# Editing a minibinder against a BPSL0067 family protein

The target is a BPSL0067 family protein from Azospirillum sp. Sh1, or possibly one domain of it: MYIASDPESYVKAGKAVGSGQCVALVQKATGAPPTSQWIKGPDVWGNATIPVGTAIATFINGKYPSMSSGNHAAIYMGQDKDGIHVIDQWLGHKPSKRTISIKSKSSNIVNHPENYSVVLSDKMHGPKK

The starting design is a 65-residue minibinder: MTDEQMKEFERLFKKHKKKGTYIFYGLVFTIDEDGELMGSALDENATKEEIDAIFLKLIEELKAQ

The site is made almost entirely of target loops, including the stretches around Q21, S66 to H72, W90 to K94 and S104 to N111. The binder faces it with two helices, two strands and their adjoining loops. All structures and binding outcomes here are computed estimates, and none has been measured. Each mutant is made from the current lead, the best design so far, and is compared with it.

## Strand 3 and the loop before it

What does G39A do in the binder's strand 3? The mutant is predicted to bind better and becomes the current lead. G39 meets target L91 through a hydrogen bond between their backbones. Alanine keeps that bond and also rests its methyl group against L91. The gain plausibly comes from this added nonpolar contact, and perhaps from a less flexible strand.

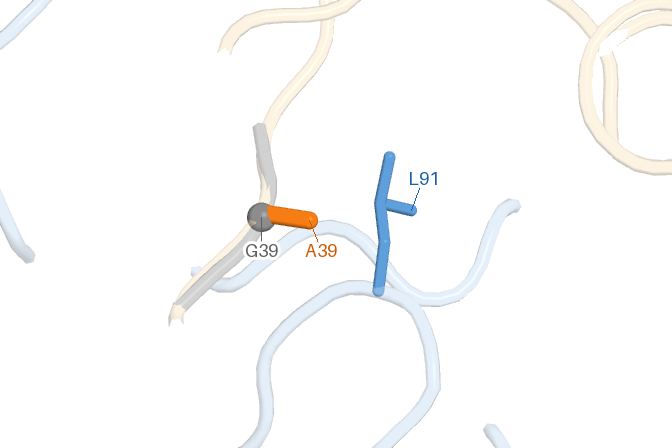
G39A beside target L91, with the old side chain in gray, the new one in orange and target residues in blue. Dashes in these pictures mark polar contacts in a single prediction; the text goes by what most predictions agree on, which may be fewer bonds.

How does E33L fare in the loop before that strand? It is predicted to be neutral and is not kept. Binder E33 lies against target S106 and hydrogen bonds to S106 and S107, whereas leucine only grazes K105, S106 and S107. Elsewhere, binder V28 loses its contact with target S69, while binder D32 gains a hydrogen bond to target N111. That new bond may offset the losses.

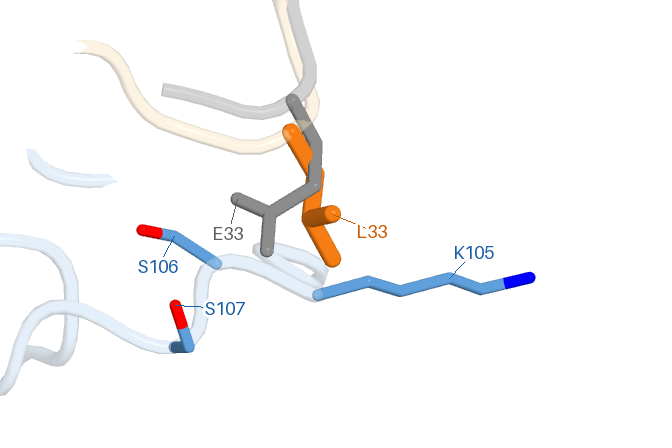
E33L with target K105, S106 and S107.

What happens with E36Q in strand 3? The edit is predicted to be beneficial and is carried forward. The binder's glutamate leans on target W90, while the glutamine instead hydrogen bonds to target N111, as binder D32 now does too. An amide is about the size of the carboxylate it replaces, but it is uncharged and can donate as well as accept hydrogen bonds, which may suit an asparagine partner.

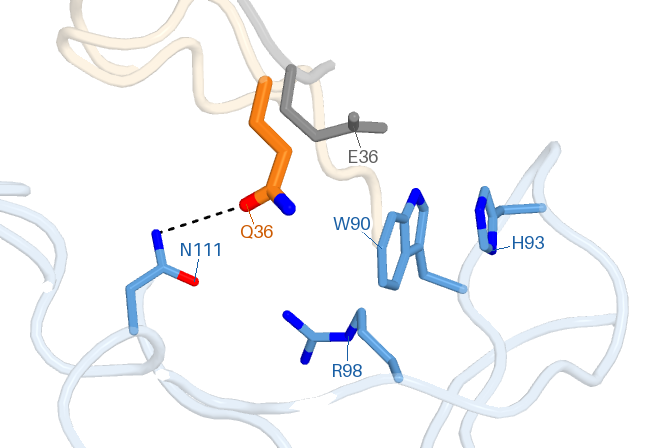
E36Q with target W90, H93, R98 and N111.

## Helix 2, the strands and their neighbours

What comes of pairing Q5D in helix 1 with K48L in helix 2? The double mutant is superior by the score, and both edits enter the current lead. Binder position 5 has no lasting contact with the target in either form. At position 48, lysine and leucine both sit against target S19, but leucine does so without a charge. Binder E44 also loses a backbone hydrogen bond to target Q21. Since the edits arrive together, neither can be given the credit.

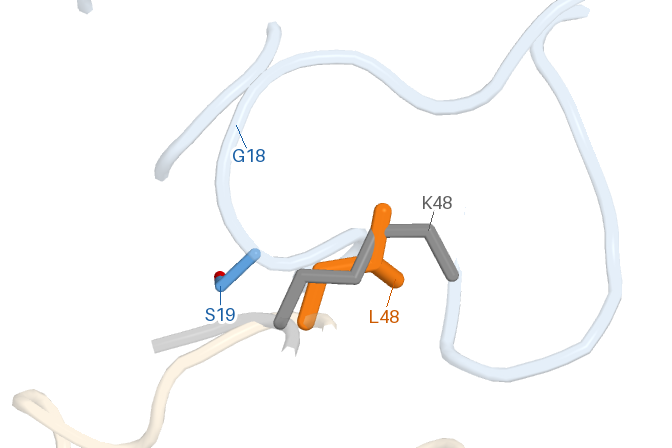
K48L with target G18 and S19.

How does D32T affect strand 2? This mutant is predicted to bind worse, so D32 stays. The binder's aspartate rests on target S106 and hydrogen bonds to both S106 and N111. Threonine merely brushes S106, N108 and N111, and neighbouring binder E33 loses its packing on S106 and S107 and its bond to the S107 backbone. The carboxylate seems to hold this turn against the target in a way that a branched side chain with a hydroxyl does not.

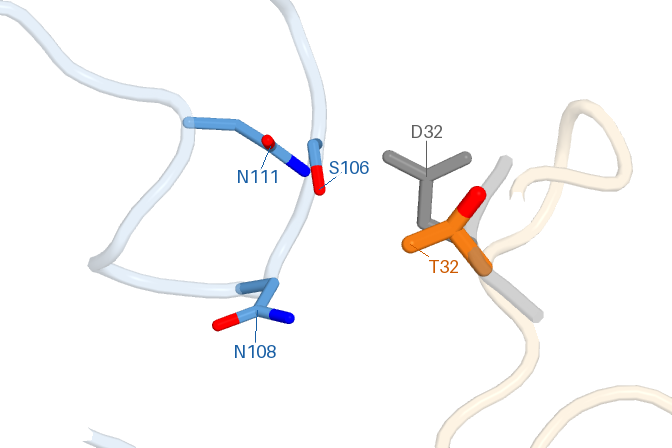
D32T with target S106, N108 and N111.

And L37V, in strand 3? It is predicted to be deleterious and is dropped. Leucine and valine make the same backbone hydrogen bond to target W90, so the contacts do not explain the result. One possibility is that the leucine side chain supports the binder's own fold.

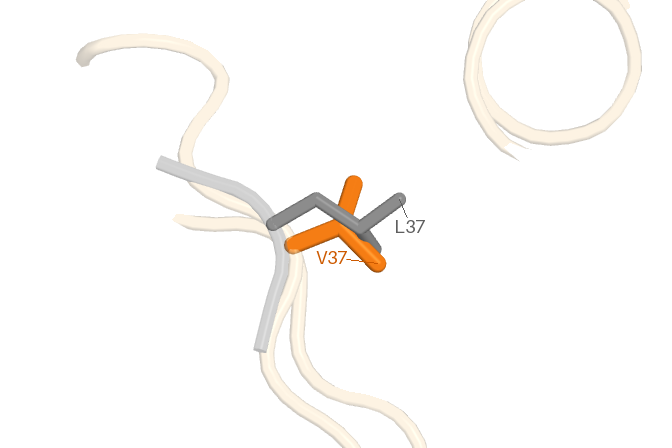
L37V, with no target residue close enough to be drawn.

What follows from E44S, in the loop after strand 3? The mutant is predicted to bind far worse and is set aside. In the current lead, binder E44 lies against target T35 and hydrogen bonds to it. Serine may be too short to reach that far, but the mutant yields no reliable model of the complex, so its contacts are unknown.

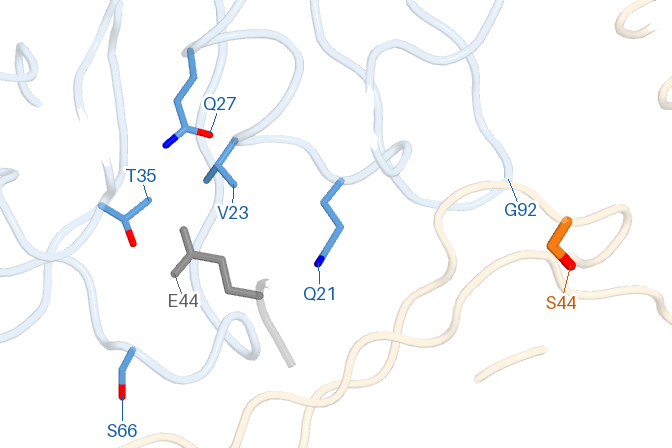
E44S laid onto the earlier design's pose, with target residues including Q21, Q27, T35 and S66.

What does F55I do in helix 2? By the score it is far inferior, and F55 is retained. The binder's phenyl ring lies on target L91, whereas isoleucine makes no stable contact with the target. Hydrogen bonds from binder D32 to target S106 and from binder Q36 to target N111 also disappear. Isoleucine is hydrophobic too, so the ring's reach and shape probably matter, perhaps for seating the whole binder.

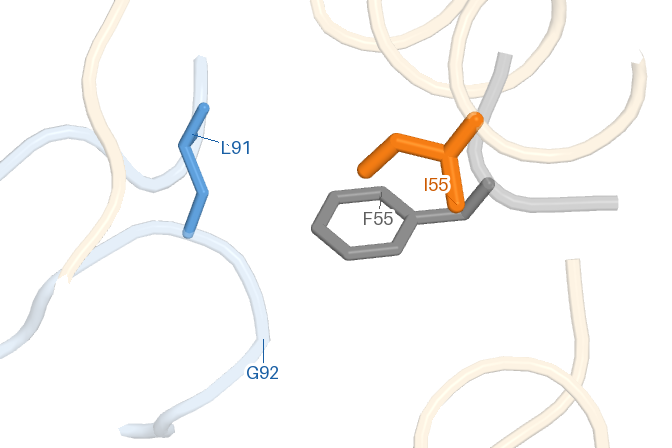
F55I with target L91 and G92.

Where does L48A leave the same helix? The mutant is predicted to bind worse, and leucine stays. Both side chains touch target S19, and binder E44 even regains its backbone hydrogen bond to target Q21. Alanine presumably covers less of the target surface. This favors leucine over alanine here, though it does not separate the effects of Q5D and K48L.

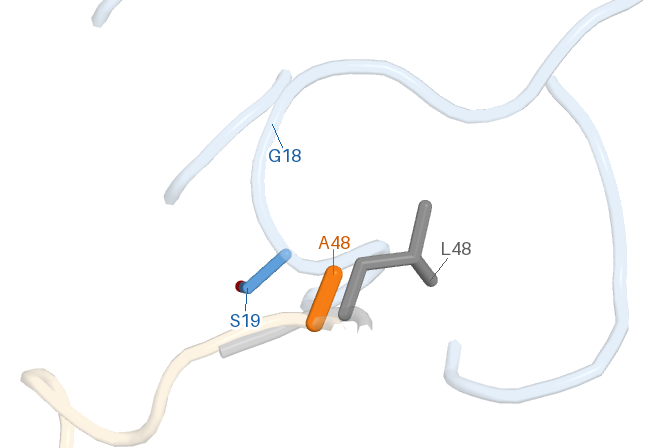
L48A with target G18 and S19.

What about L37A, back in strand 3? It is predicted to be strongly deleterious and is not adopted. The binder's backbone hydrogen bond to target W90 again survives, leaving the contacts with no explanation to offer. The penalty grows as the side chain shrinks from leucine to valine to alanine, which fits the idea that L37 fills space within the binder and steadies the strand.

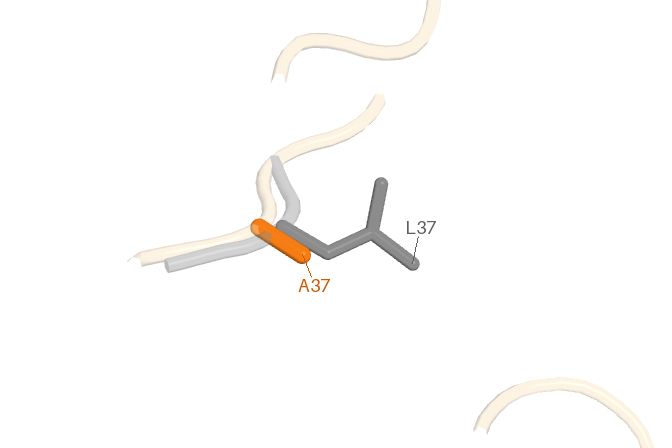
L37A, with no target residue near enough to be shown.

## Helix 1 and the flanks of strand 3

How does D3E fare near the start of helix 1? The mutant is predicted to bind far worse, so the current lead is unchanged. Binder D3 forms a salt bridge with target K94. Glutamate keeps the bridge and adds packing against K94, so the contacts do not account for the drop. Aspartate's shorter side chain may suit the local geometry or the first turn of the helix.

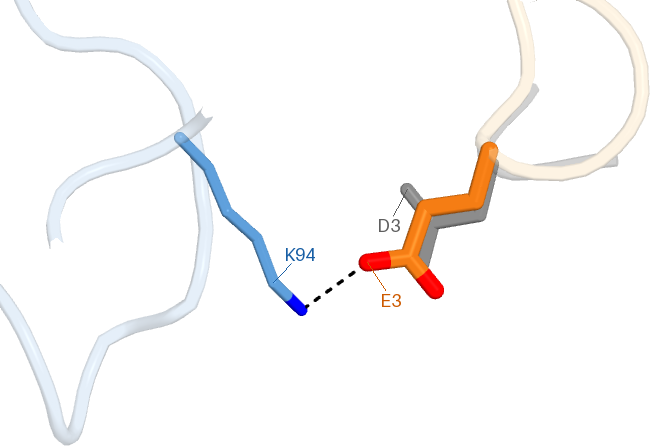
D3E with target K94.

What does D3L do at the same spot? It too is far inferior by the score and is discarded. The salt bridge to target K94 vanishes, and the binder's leucine finds no steady contact in its place. Losing the charge pair is a likely cost, although D3E shows that keeping it is not sufficient.

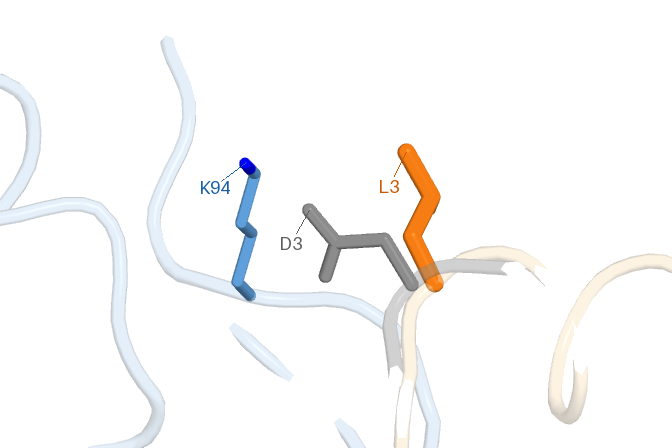
D3L with target K94.

What happens when D34H, in the loop before strand 3, is combined with A41N in the strand itself? The pair is predicted to be strongly deleterious, and neither edit is kept. In the current lead, binder D34 only skims target S104, K105 and S106, while the backbone of binder A41 hydrogen bonds to target Q21 and S68. Asparagine might crowd that close approach, or histidine might disturb the turn. With two edits and no trustworthy model of the complex, the cause stays open.

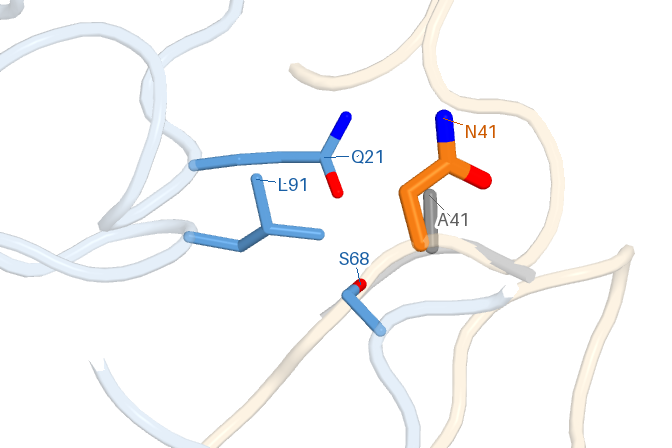
A41N with target Q21, S68 and L91.

And D3Y, in helix 1? This mutant is predicted to bind much worse, and D3 remains. Tyrosine loses the salt bridge to target K94 and makes no persistent contact with the target, although aromatic rings can pair with lysine. A longer acid, an aliphatic side chain and an aromatic one all fall far short, suggesting that this binder position needs aspartate's compact shape along with its charge.

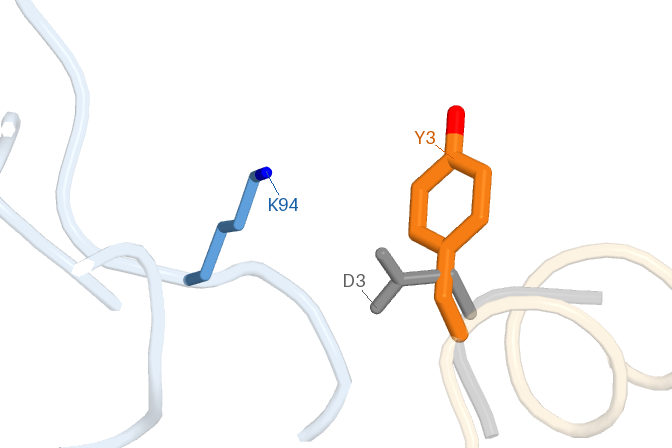
D3Y with target K94.

What does M6E do one helical turn along? The edit is predicted to be beneficial and joins the current lead. Binder M6 rests on target G92. Glutamate preserves that contact, lies along target K94 and forms a salt bridge with it. K94 now has acidic partners in both binder D3 and E6, a likely source of the gain.

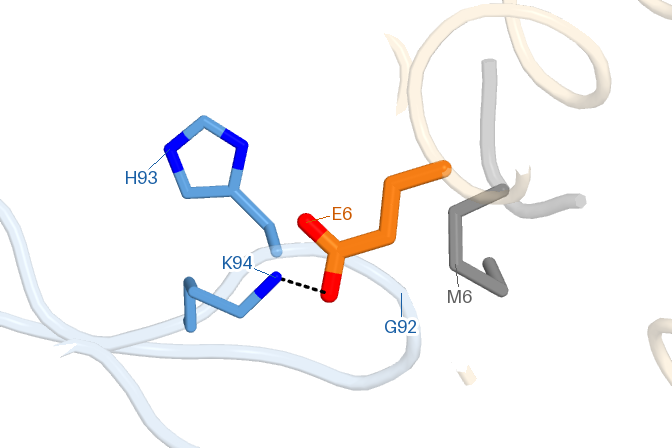
M6E with target G92, H93 and K94.

## The W90 and L91 face and nearby loops

How does M38E play out in strand 3? The mutant is far inferior by the score and is not kept. Binder M38 nestles against target H72, W90 and V110, a largely nonpolar patch suited to a flexible, uncharged side chain. The glutamate mutant cannot be placed on the target with confidence. Burying a carboxylate there would probably cost much of its hydration for little return.

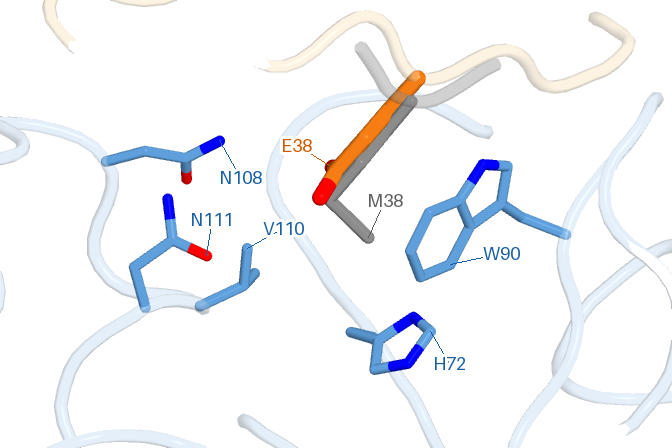
M38E with target H72, W90, N108, V110 and N111.

What does E33M do in the loop before strand 3? It is predicted to bind worse, so E33 stays. The binder's glutamate packs against target S106 and S107 and hydrogen bonds to the side chain and backbone of S107. Methionine touches K105 instead, and binder D34 loses a hydrogen bond to target S104. E33L also gives up polar contacts yet is neutral, so they are not indispensable. The difference may be that E33L gains a bond elsewhere in an earlier design, while E33M loses one.

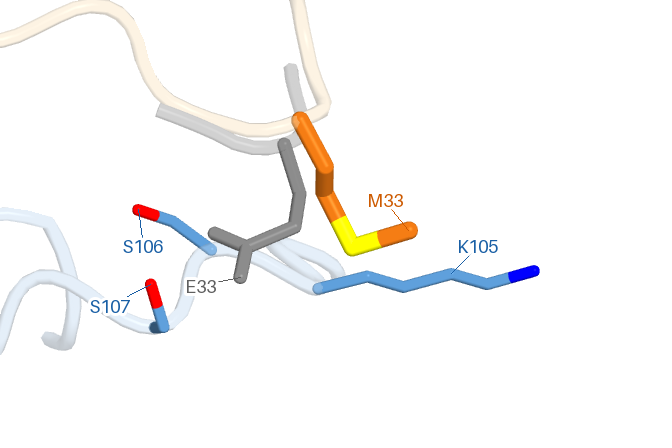
E33M with target K105, S106 and S107.

How does I51M fare in helix 2? It is predicted to be strongly deleterious and is left out. Both binder side chains pack against target L91, so the contacts alone give no reason. The stiffer, branched isoleucine may fit between L91 and the rest of the binder better than a long, flexible methionine.

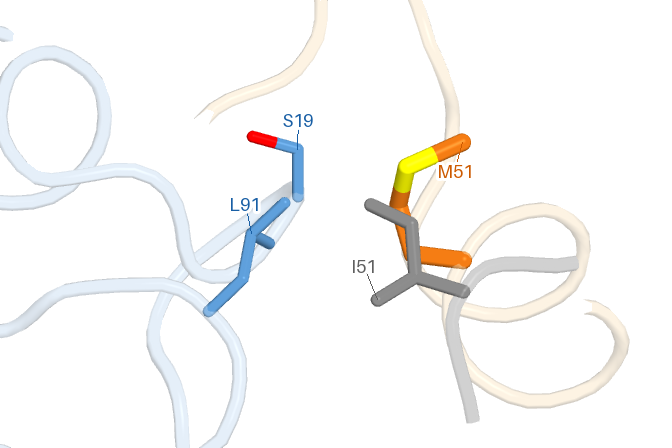
I51M with target S19 and L91.

What comes of M38Y in strand 3 together with E44L in the following loop? The double mutant is predicted to bind far worse, and the current lead stands. Tyrosine keeps methionine's contact with target W90 and hydrogen bonds to N111, but loses H72 and V110. Binder E44 by now only grazes target Q21 and S66, and leucine does much the same while also brushing S68. Binder D32 loses its hold on target S106, and binder E33 gains a hydrogen bond to S106 but stops packing on S107. A rigid ring may fit methionine's patch poorly, but neither edit is tested alone.

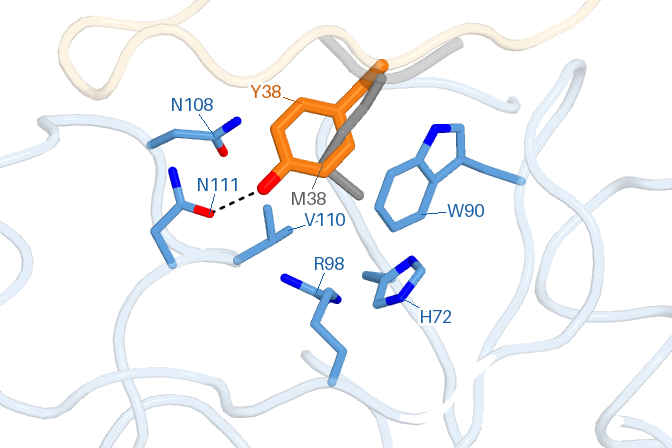
M38Y with target residues including H72, W90, V110 and N111.

## What the target wants from a binder

The best design overall carries Q5D, M6E, E36Q, G39A and K48L. It is predicted to bind far better than the starting design, and its interface is modelled with confidence.

Its sequence is: MTDEDEKEFERLFKKHKKKGTYIFYGLVFTIDEDGQLMASALDENATLEEIDAIFLKLIEELKAQ

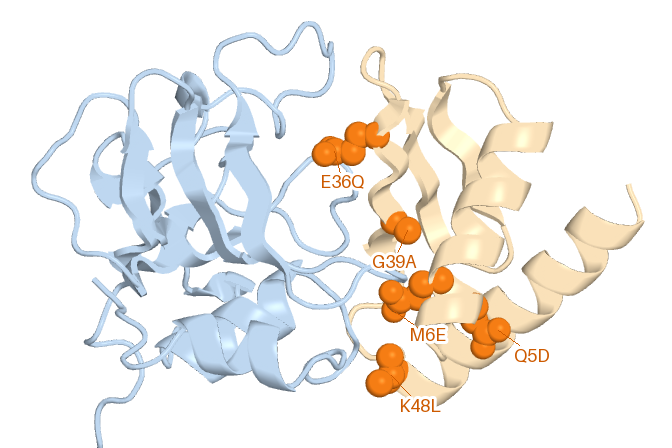
The whole final complex, with the target in pale blue, the binder in pale orange and the side chains that differ from the start as orange spheres.

At the centre, the predictions favor a binder strand whose backbone hydrogen bonds to target W90, L91 and Q21 through positions 37, 39 and 41. Around it they favor closely fitted nonpolar side chains: binder A39, I51 and F55 on target L91, and the flexible binder M38 on target H72, W90 and V110. Leucine is preferred to smaller residues at binder position 37, perhaps for the fold, and to alanine at position 48, where it covers target A16 and S19.

At the edges, the predictions favor polar partners. Target K94 is best served by aspartate at binder position 3 and glutamate at position 6. The target loop from S104 to N111 suits the hydrogen bonding of binder D32, E33, D34 and Q36, with some latitude at position 33.

The predictions argue against a charge at binder position 38, against shortening L37, E44 or L48, and against the replacements tried for D3 and D32. They also discourage treating similar residues as interchangeable: D3E, I51M and F55I each preserve the general chemistry, yet each is predicted to bind far worse.